# Nanobody variants against a Clostridium SHOCT domain-containing protein

Target, the SHOCT domain-containing protein (possibly one domain of it): MEEIQLQGTLGKTVTVVGNCIKIKPSRNSNNIKTILISNIVQVSIKKPSIIQGGFIHFQTITGNNANEGILGLNDVNKVISDPNAIIFNSKEKYKTALEIKEYIENYTSKIIGSDENNLSVADELIKFKKLLDEGIINQEEFEKQKSKLLK

Starting nanobody: QVQLQESGGGLVQAGGSLRLSCAASEHISDDYASGWFRQAPGKEREFVAAIGWDDDERYYADSVKGRFTISRDNAKRTQYLQMSSLKPEDTAVYYCAAQHDGREFTRPENIDYWGQGTQVTVSS

The two are predicted to dock like this:
Amino acid sequence: MEEIQLQGTLGKTVTVVGNCIKIKPSRNSNNIKTILISNIVQVSIKKPSIIQGGFIHFQTITGNNANEGILGLNDVNKVISDPNAIIFNSKEKYKTALEIKEYIENYTSKIIGSDENNLSVADELIKFKKLLDEGIINQEEFEKQKSKLLK
Amino acid sequence: QVQLQESGGGLVQAGGSLRLSCAASEHISDDYASGWFRQAPGKEREFVAAIGWDDDERYYADSVKGRFTISRDNAKRTQYLQMSSLKPEDTAVYYCAAQHDGREFTRPENIDYWGQGTQVTVSS
Repeated sequence: MEEIQLQGTLGKTVTVVGNCIKIKPSRNSNNIKTILISNIVQVSIKKPSIIQGGFIHFQTITGNNANEGILGLNDVNKVISDPNAIIFNSKEKYKTALEIKEYIENYTSKIIGSDENNLSVADELIKFKKLLDEGIINQEEFEKQKSKLLK
Repeated sequence: QVQLQESGGGLVQAGGSLRLSCAASEHISDDYASGWFRQAPGKEREFVAAIGWDDDERYYADSVKGRFTISRDNAKRTQYLQMSSLKPEDTAVYYCAAQHDGREFTRPENIDYWGQGTQVTVSS
């Protein structure tokens, strides 16, 4: 099983393993937090600068323990104590953070896209069937759209 | 735990040069930002220079830009502040500083480790 690991400041790490992430809060901690990727609603990244570190933050369905909402996610001072944030200080670690974000968003996009695609296709077919029944489109036009949607 | 020790301070004539050194008790890794602050009598401690976690990146206070150069020798666990074209207003106690949690380095309250300071006096 392939893993993507980001080692942040203060010995804090995040590891992506299959369908979850595992956050180790410090180098010597046995209290590893596991978050299902399906419970992550947003991944935010700040690029490190020469005088301030960057971070990756995982917003979950249940929200953050220390910070909720939109404000403060640009500011390392506000996320440093957040259990769902990993602070990092190098260009190489920034690249790793981007890989983690991409992995999670592709995983989430497949889940959301599959569910949304199924619901959206059904809704679209109902709309096209209504248009057919009302005489706005003909059967040939309906079958064309049906085939396109069910592909 | 990082312990920092400055050296190289002293008395110098205006227009002269000094090189400050800061030795660290442990290897300064890519998890540490480091740099220099100074404090003149009766003034607050102020940022002078920082060297970023990537060795290519350096940042200077406007008052010293072009005159001071920060550098690092990782093999010796030492950073340096080369001060040139010194002015009487550069007179201060200079402190080596390091931080490991990514907060903004230019703010003294965000610094985790301070040296004990070295006096620089620039006479006119």

Numbering is sequential along each chain rather than following an antibody scheme. The target site included a loop and its neighbours at Ser49–Gly53, the Gly8–Gly11 stretch, helical Asn77 and Ile80, and Asn89–Lys93. All structures and binding outcomes here are computational predictions, not measurements, and would need experimental testing.

Every swap was in the nanobody. Each variant was built on and compared with the reference, the best design so far.

## Variant 1

p.Tyr59Leu, p.Glu104Leu and p.Thr106Trp altered the starting design. Tyr59 (CDR2) had rested against target Ile50 and Ile51. In CDR3, Thr106 had also met that Ile51, while Glu104 only grazed the site.

The variant ranked worse and could not be placed reliably. Tryptophan may have been too bulky for the small threonine's position.

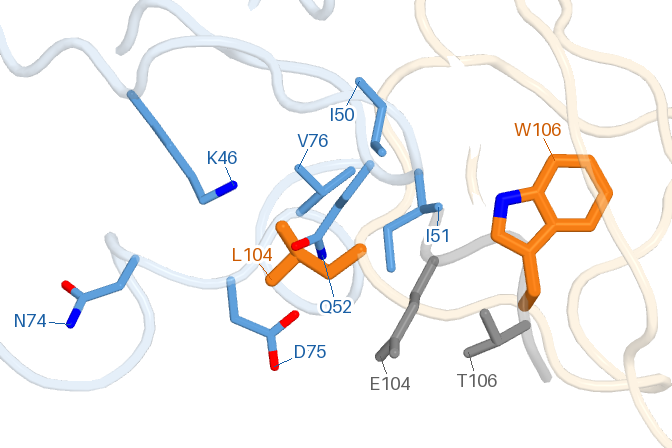
p.Glu104Leu and p.Thr106Trp on the reference pose near target Ile50, Ile51 and Gln52, with old side chains gray, new ones orange and target residues blue. These views use one predicted model apiece and draw its polar contacts as dashes; the text goes by what most predictions agree on, which may be fewer bonds.

## Variant 2

p.Asp30Gln, p.Trp53Ser and p.Asn110Arg came next. Trp53 (CDR2) had covered target Ile51, Gln52, Gly53 and Asn89. Asp30 (CDR1) and Asn110 (CDR3) had brushed target Asn89 and Asn77, respectively.

Predicted affinity fell. Without a dependable pose, the cause stayed open.

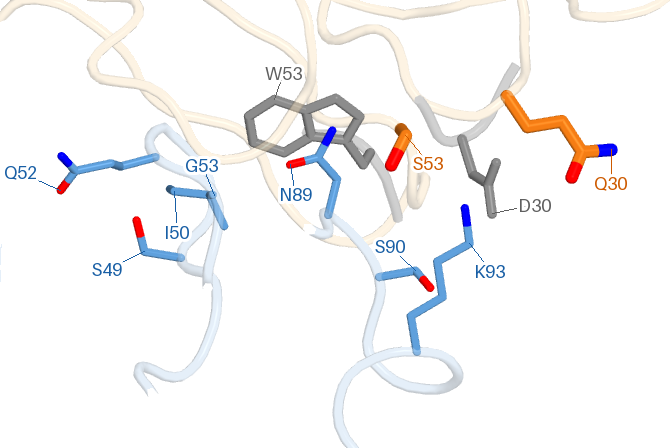
p.Trp53Ser and p.Asp30Gln on the reference pose near target Gln52, Gly53 and Asn89.

## Variant 3

p.Trp53Gly removed the indole, alongside p.Asp54Asn and p.Arg103Thr. Asp54 had lain against target Lys91, and Arg103 against target Asn77 and Ile80.

Computed binding was about unchanged. The pose was uncertain, but the result suggested that Trp53 was dispensable despite its broad contact.

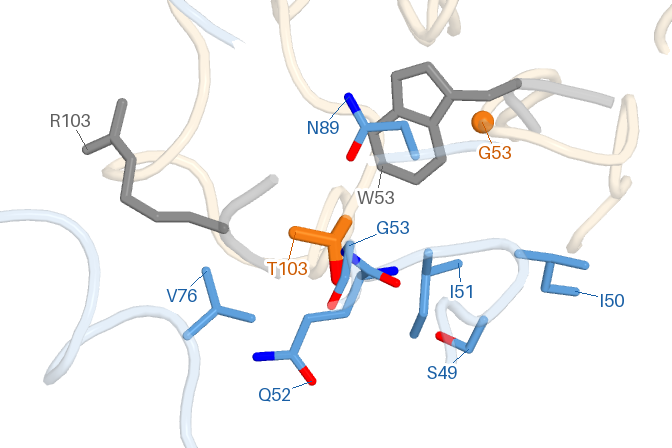
p.Arg103Thr and p.Trp53Gly on the reference pose near target Ile51, Val76 and Asn89.

## Variant 4

p.Asp54Tyr, p.Glu57Trp and p.Arg103Glu replaced residues touching target Lys91, Ile50 and the Asn77/Ile80 pair, respectively.

The variant was predicted to bind more weakly, and its placement was unresolved. Either the added aromatic bulk or the charge reversal could have contributed.

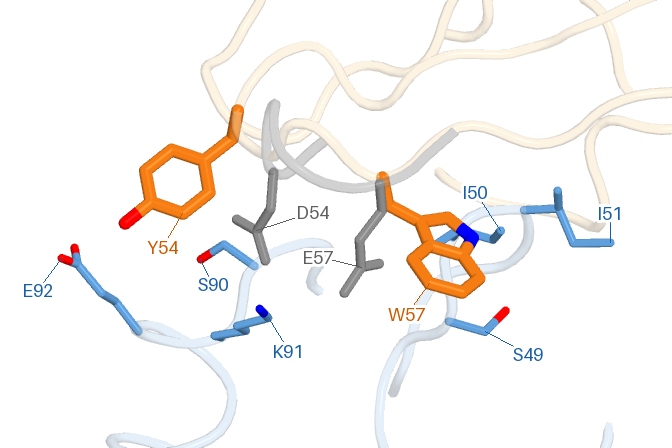
p.Glu57Trp and p.Asp54Tyr on the reference pose near target Ile50 and Lys91.

## Variant 5

p.Asp31Gly, p.Asp54Glu and p.Glu57Tyr were combined. Asp31 had made a backbone hydrogen bond to target Asn89 and a salt bridge with target Lys93. Asp54 and Glu57 had met target Lys91 and Ile50.

The variant ranked about level, so the reference stayed. Gly31 kept the backbone bond, Glu54 took over the salt bridge, and Tyr57 reached target Ile50 and Lys91. Nanobody Asp30 and Asp55 gained contacts, while Phe105 stopped resting against target Ile51. Gains and losses may have cancelled.

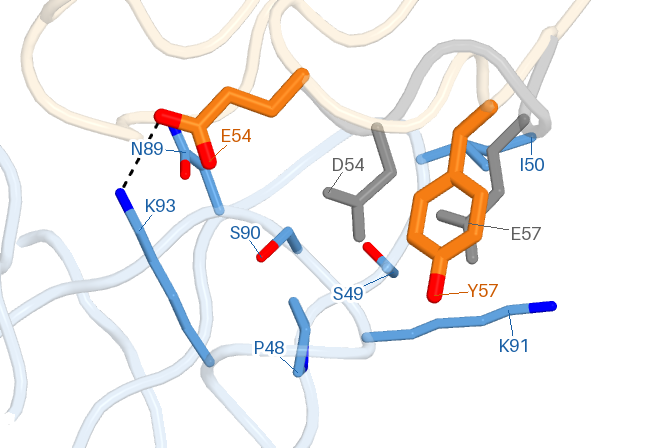
p.Asp54Glu and p.Glu57Tyr near target Ile50, Lys91 and Lys93, with the old binder laid onto the new pose.

## Variant 6

p.Asp31Gln neutralised the partner of target Lys93, together with p.Phe105Val and p.Thr106Met. Both CDR3 residues had touched target Ile51, and Phe105 had also hydrogen-bonded to it, backbone to backbone.

These swaps were predicted to impair binding. No trustworthy pose emerged, though valine would offer the isoleucine less nonpolar surface.

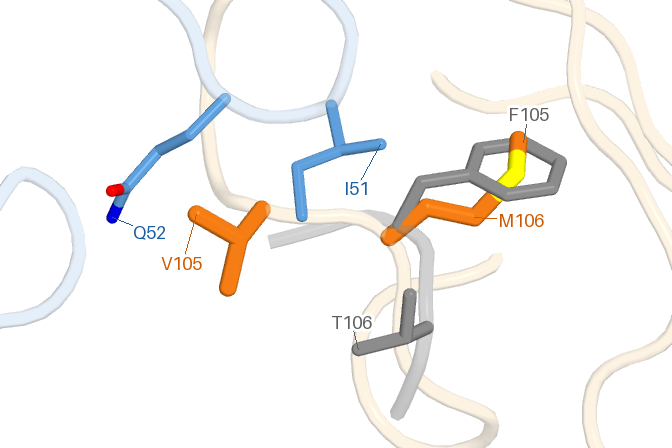
p.Phe105Val and p.Thr106Met on the reference pose near target Ile51 and Gln52.

## Variant 7

p.Asp30Thr and p.Phe105Pro changed a faint contact with target Asn89 and the backbone partner of target Ile51.

Computed binding went down, and the binding mode was unclear. Proline has no backbone NH and restricts the chain, so it may have disrupted the pairing.

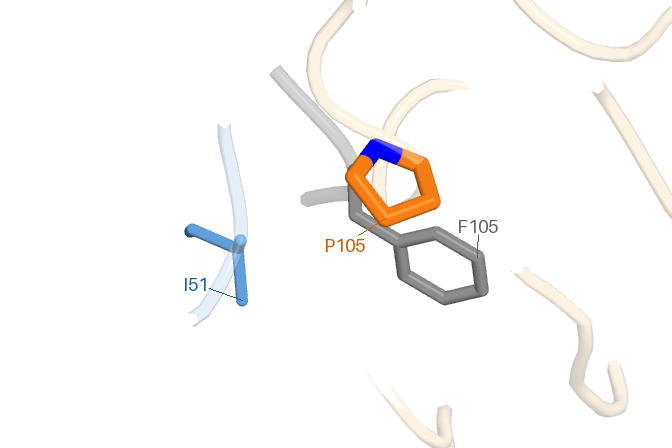
p.Phe105Pro beside target Ile51.

## Variant 8

p.Ile51Leu and p.Trp53His both lay in CDR2. The nanobody's Ile51 had made no lasting contact, whereas Trp53 had spanned target Ile51–Gly53 and Asn89.

The variant ranked better and became the reference. Leu51 grazed target Ile50, and His53 settled against target Ser90. A smaller polar ring may have suited this polar patch, although the swaps were not tested separately.

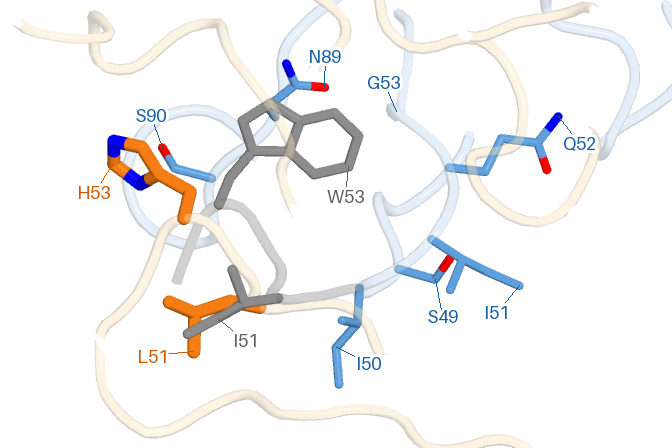
p.Trp53His and p.Ile51Leu near target Ile50, Asn89 and Ser90.

## Variant 9

p.Ile28Leu, p.Arg58Gly and p.Tyr59Ser followed. Ile28 had made no persistent contact, Arg58 had skimmed target Ile50, and Tyr59 had leaned on target Ile50 and Ile51.

Predicted affinity rose sharply, and all three swaps were carried forward. Leu28 stayed off the interface, Gly58 and Ser59 remained by target Ile50, and His53 gained contact with target Asn89. Trimming CDR2 may have let it seat better, though the contacts alone did not explain so large a gain.

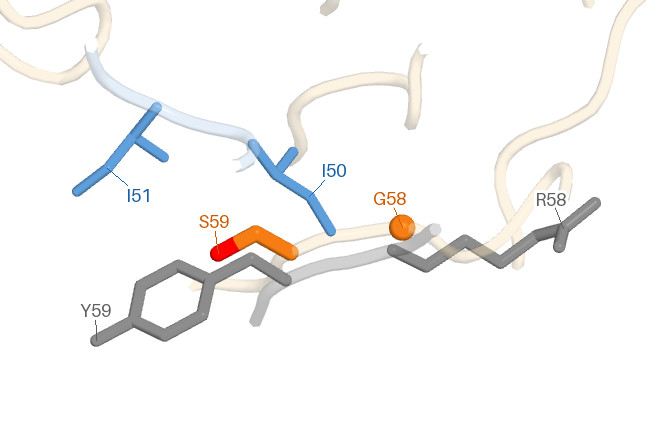
p.Tyr59Ser and p.Arg58Gly beside target Ile50 and Ile51.

## Variant 10

p.Asp31Lys, p.Ala50Ile and p.Arg103Phe were applied together. Asp31 had engaged target Thr9, Asn89 and Lys93. Ala50 had lightly touched target Ile50 and Ile51, and Arg103 had rested on target Ile80.

The variant ranked far worse, with no reliable placement. A lysine facing target Lys93 plausibly turned attraction into repulsion.

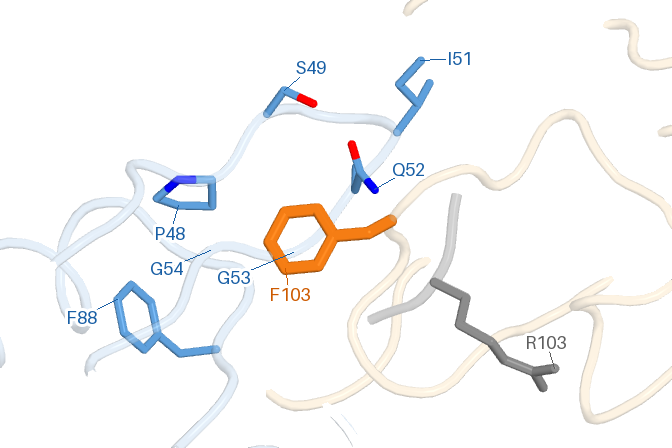
p.Arg103Phe on the reference pose near target Gln52, Gly53 and Phe88.

## Variant 11

p.Asp54Thr, p.Asp55Trp and p.Asp101Trp removed three carboxylates. Asp54 had contacted target Ser90 and hydrogen-bonded to the target Lys91 backbone, while Asp55 had salt-bridged that lysine. Asp101 had met target Leu10 and Ile80.

Computed binding dropped steeply. Thr54 bonded to target Glu92 instead, Trp55 spread over target Pro48–Ile50 and Lys91, and Trp101 kept its predecessor's partners. Nanobody Asp30 lost contacts with target Ser90 and Lys93. The added nonpolar surface apparently could not replace the lost polar interactions.

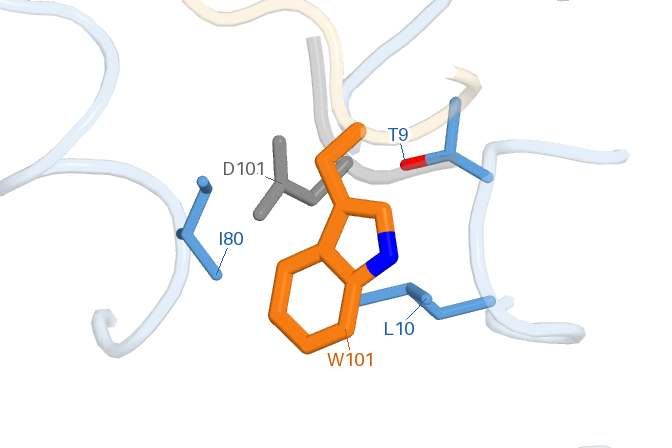
p.Asp101Trp beside target Thr9, Leu10 and Ile80.

## Variant 12

p.Glu57Trp and p.Thr106Met enlarged a residue grazing target Ile50 and one lying against target Ile51.

The variant was predicted to bind much more weakly. Its pose was undetermined, but crowding around the isoleucines would also fit variants 4 and 6.

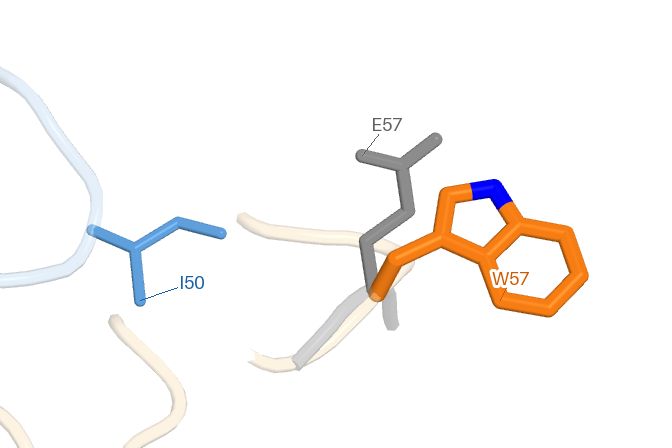
p.Glu57Trp on the reference pose beside target Ile50.

## Variant 13

p.Asp30Leu, p.Gly102Leu and p.Arg103Lys came together. By now Asp30 had hydrogen bonds to target Asn89 and Ser90 and a salt bridge with target Lys93. Gly102 had paired backbones with target Gly53, and Arg103 had touched target Ile80.

Predicted affinity fell heavily, and no pose was convincing. Leucine could not supply Asp30's polar side-chain bonds and may have obstructed the close backbone approach at 102.

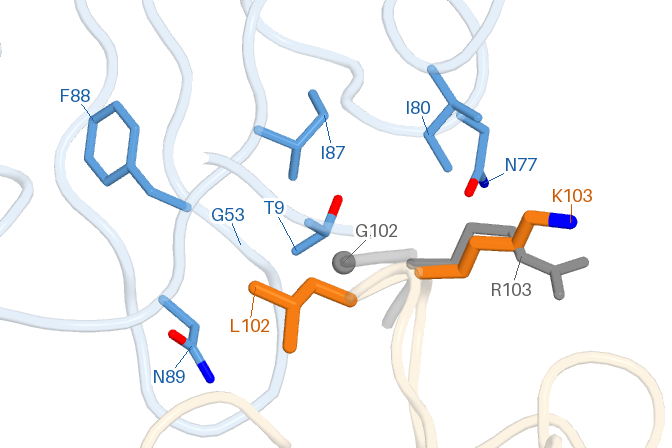
p.Gly102Leu and p.Arg103Lys near target Gly53, Asn77 and Ile80.

## Variant 14

p.Asp54Gln and p.Glu57Val removed two CDR2 charges. Asp54 had engaged target Ser90 and Lys91, while Glu57 had just reached target Ile50.

The variant ranked worse. Val57 remained marginal, and Gln54 only brushed target Glu92. Losing the hydrogen bond to the target Lys91 backbone was a likely cost.

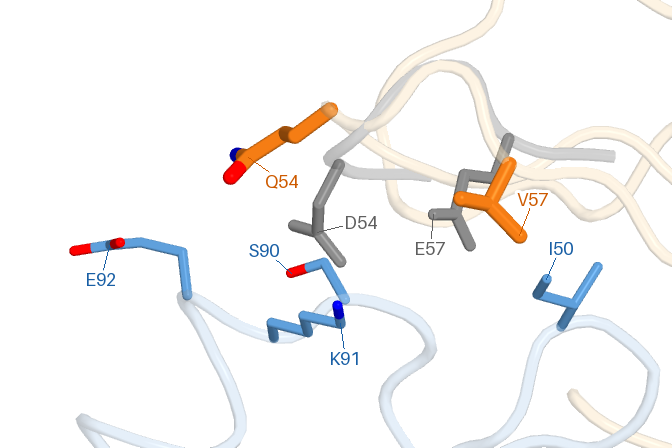
p.Asp54Gln and p.Glu57Val near target Ile50, Lys91 and Glu92.

## Variant 15

p.Asp31Glu lengthened the residue contacting target Thr9, Asn89 and Lys93. p.Gly52Ile and p.Gly58Trp added side chains where glycines had skimmed target Ile50.

The swaps were predicted to impair binding severely. The model gave no firm placement; the glycine positions may have lacked room.

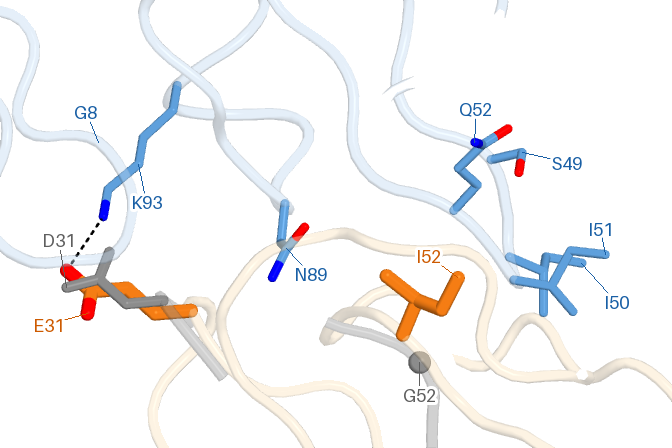
p.Asp31Glu and p.Gly52Ile near target Ile50, Asn89 and Lys93.

## Variant 16

p.Tyr32His, p.His100Tyr and p.Glu104Leu were next. His100 had lain against target Leu10 and hydrogen-bonded to its backbone. Tyr32 had grazed target Asn89, and Glu104 target Ile51 and Gln52.

The variant ranked far worse. With the pose unsettled, no swap could be singled out, though p.Glu104Leu had also appeared in variant 1.

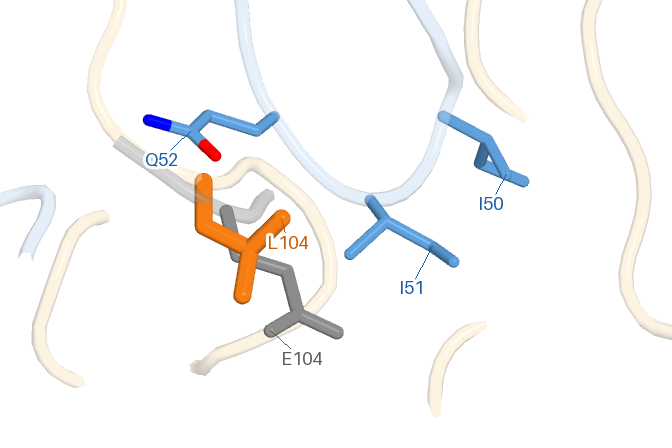
p.Glu104Leu near target Ile50, Ile51 and Gln52.

## Variant 17

p.Asp101Tyr and p.Thr106Ile changed the CDR3 residues meeting target Leu10/Ile80 and target Ile51, respectively.

Computed binding went far down, and the pose was unreliable. As in variants 1, 6, 11 and 12, extra bulk at these positions may have fitted poorly despite the nonpolar neighbours.

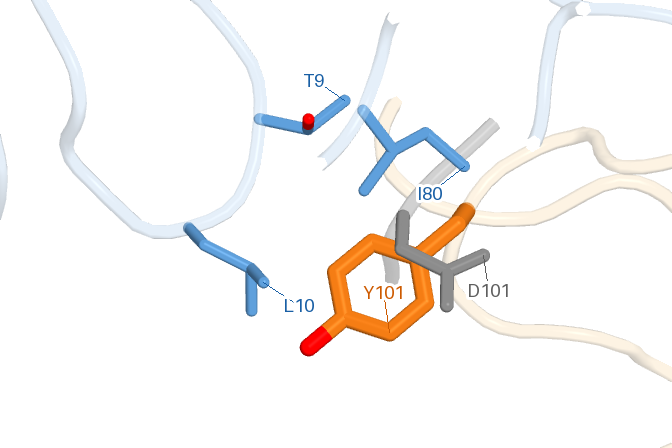
p.Asp101Tyr beside target Thr9, Leu10 and Ile80.

## Variant 18

p.His100Arg, p.Asp101Gly and p.Glu104Asp all lay in CDR3. His100 had bonded to target Leu10, Asp101 had touched target Leu10 and Ile80, and Glu104 had skimmed target Ile51 and Gln52.

The variant was predicted to bind more tightly and became the reference. Arg100 lay against target Leu10 without the earlier hydrogen bonds, Gly101 bonded through its backbone to target Thr9, and Asp104 stayed peripheral. Nanobody Asp31 traded its salt bridge for a bond to the target Leu10 backbone. Glycine may have allowed a closer approach, but its contribution was not isolated.

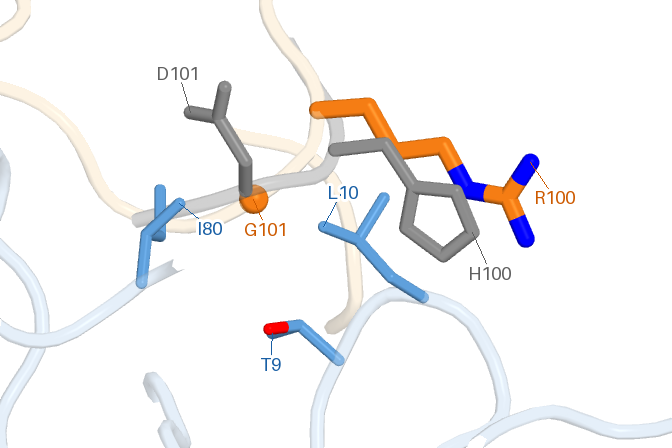
p.Asp101Gly and p.His100Arg beside target Thr9, Leu10 and Ile80.

## The resulting design

Variant 18 was the best overall, combining its swaps with those of variants 8 and 9. It ranked far better than the start, with a moderately confident predicted interface.

Final sequence: QVQLQESGGGLVQAGGSLRLSCAASEHLSDDYASGWFRQAPGKEREFVAALGHDDDEGSYADSVKGRFTISRDNAKRTQYLQMSSLKPEDTAVYYCAAQRGGRDFTRPENIDYWGQGTQVTVSS

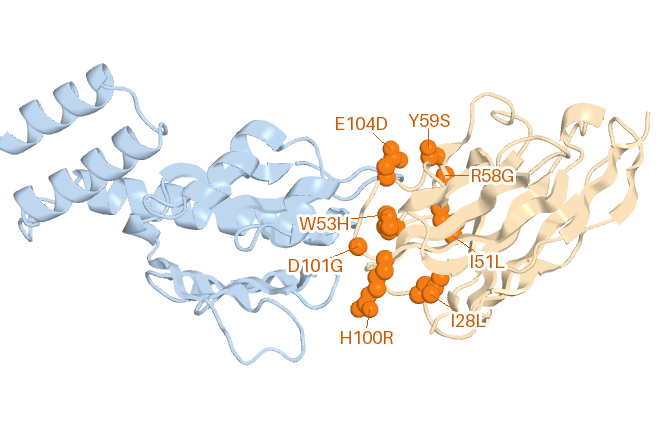
The whole final complex, with the target pale blue, the binder pale orange and side chains differing from the start as orange spheres.

## What this target wants

The predictions favored backbone hydrogen bonds from CDR3: Gly101 with target Thr9, Gly102 with target Gly53, and Phe105 with target Ile51. Phe105's ring and the compact Thr106 covered that isoleucine, while the long side chains of Arg100 and Arg103 reached target Leu10 and Ile80. Arg103 also hydrogen-bonded to target Asn77.

Along target Asn89–Lys93, the predictions favored short acidic residues at nanobody positions 30, 31 and 54, with histidine at 53. Near target Ile50, they favored small residues: Gly52, Gly58 and Ser59.

They disfavored variants with aromatics at 101, larger side chains at 106 or the glycine positions, tryptophan at 57, lysine at 31, or loss of Phe105. Because the swaps always came in groups, each of these preferences remained an inference.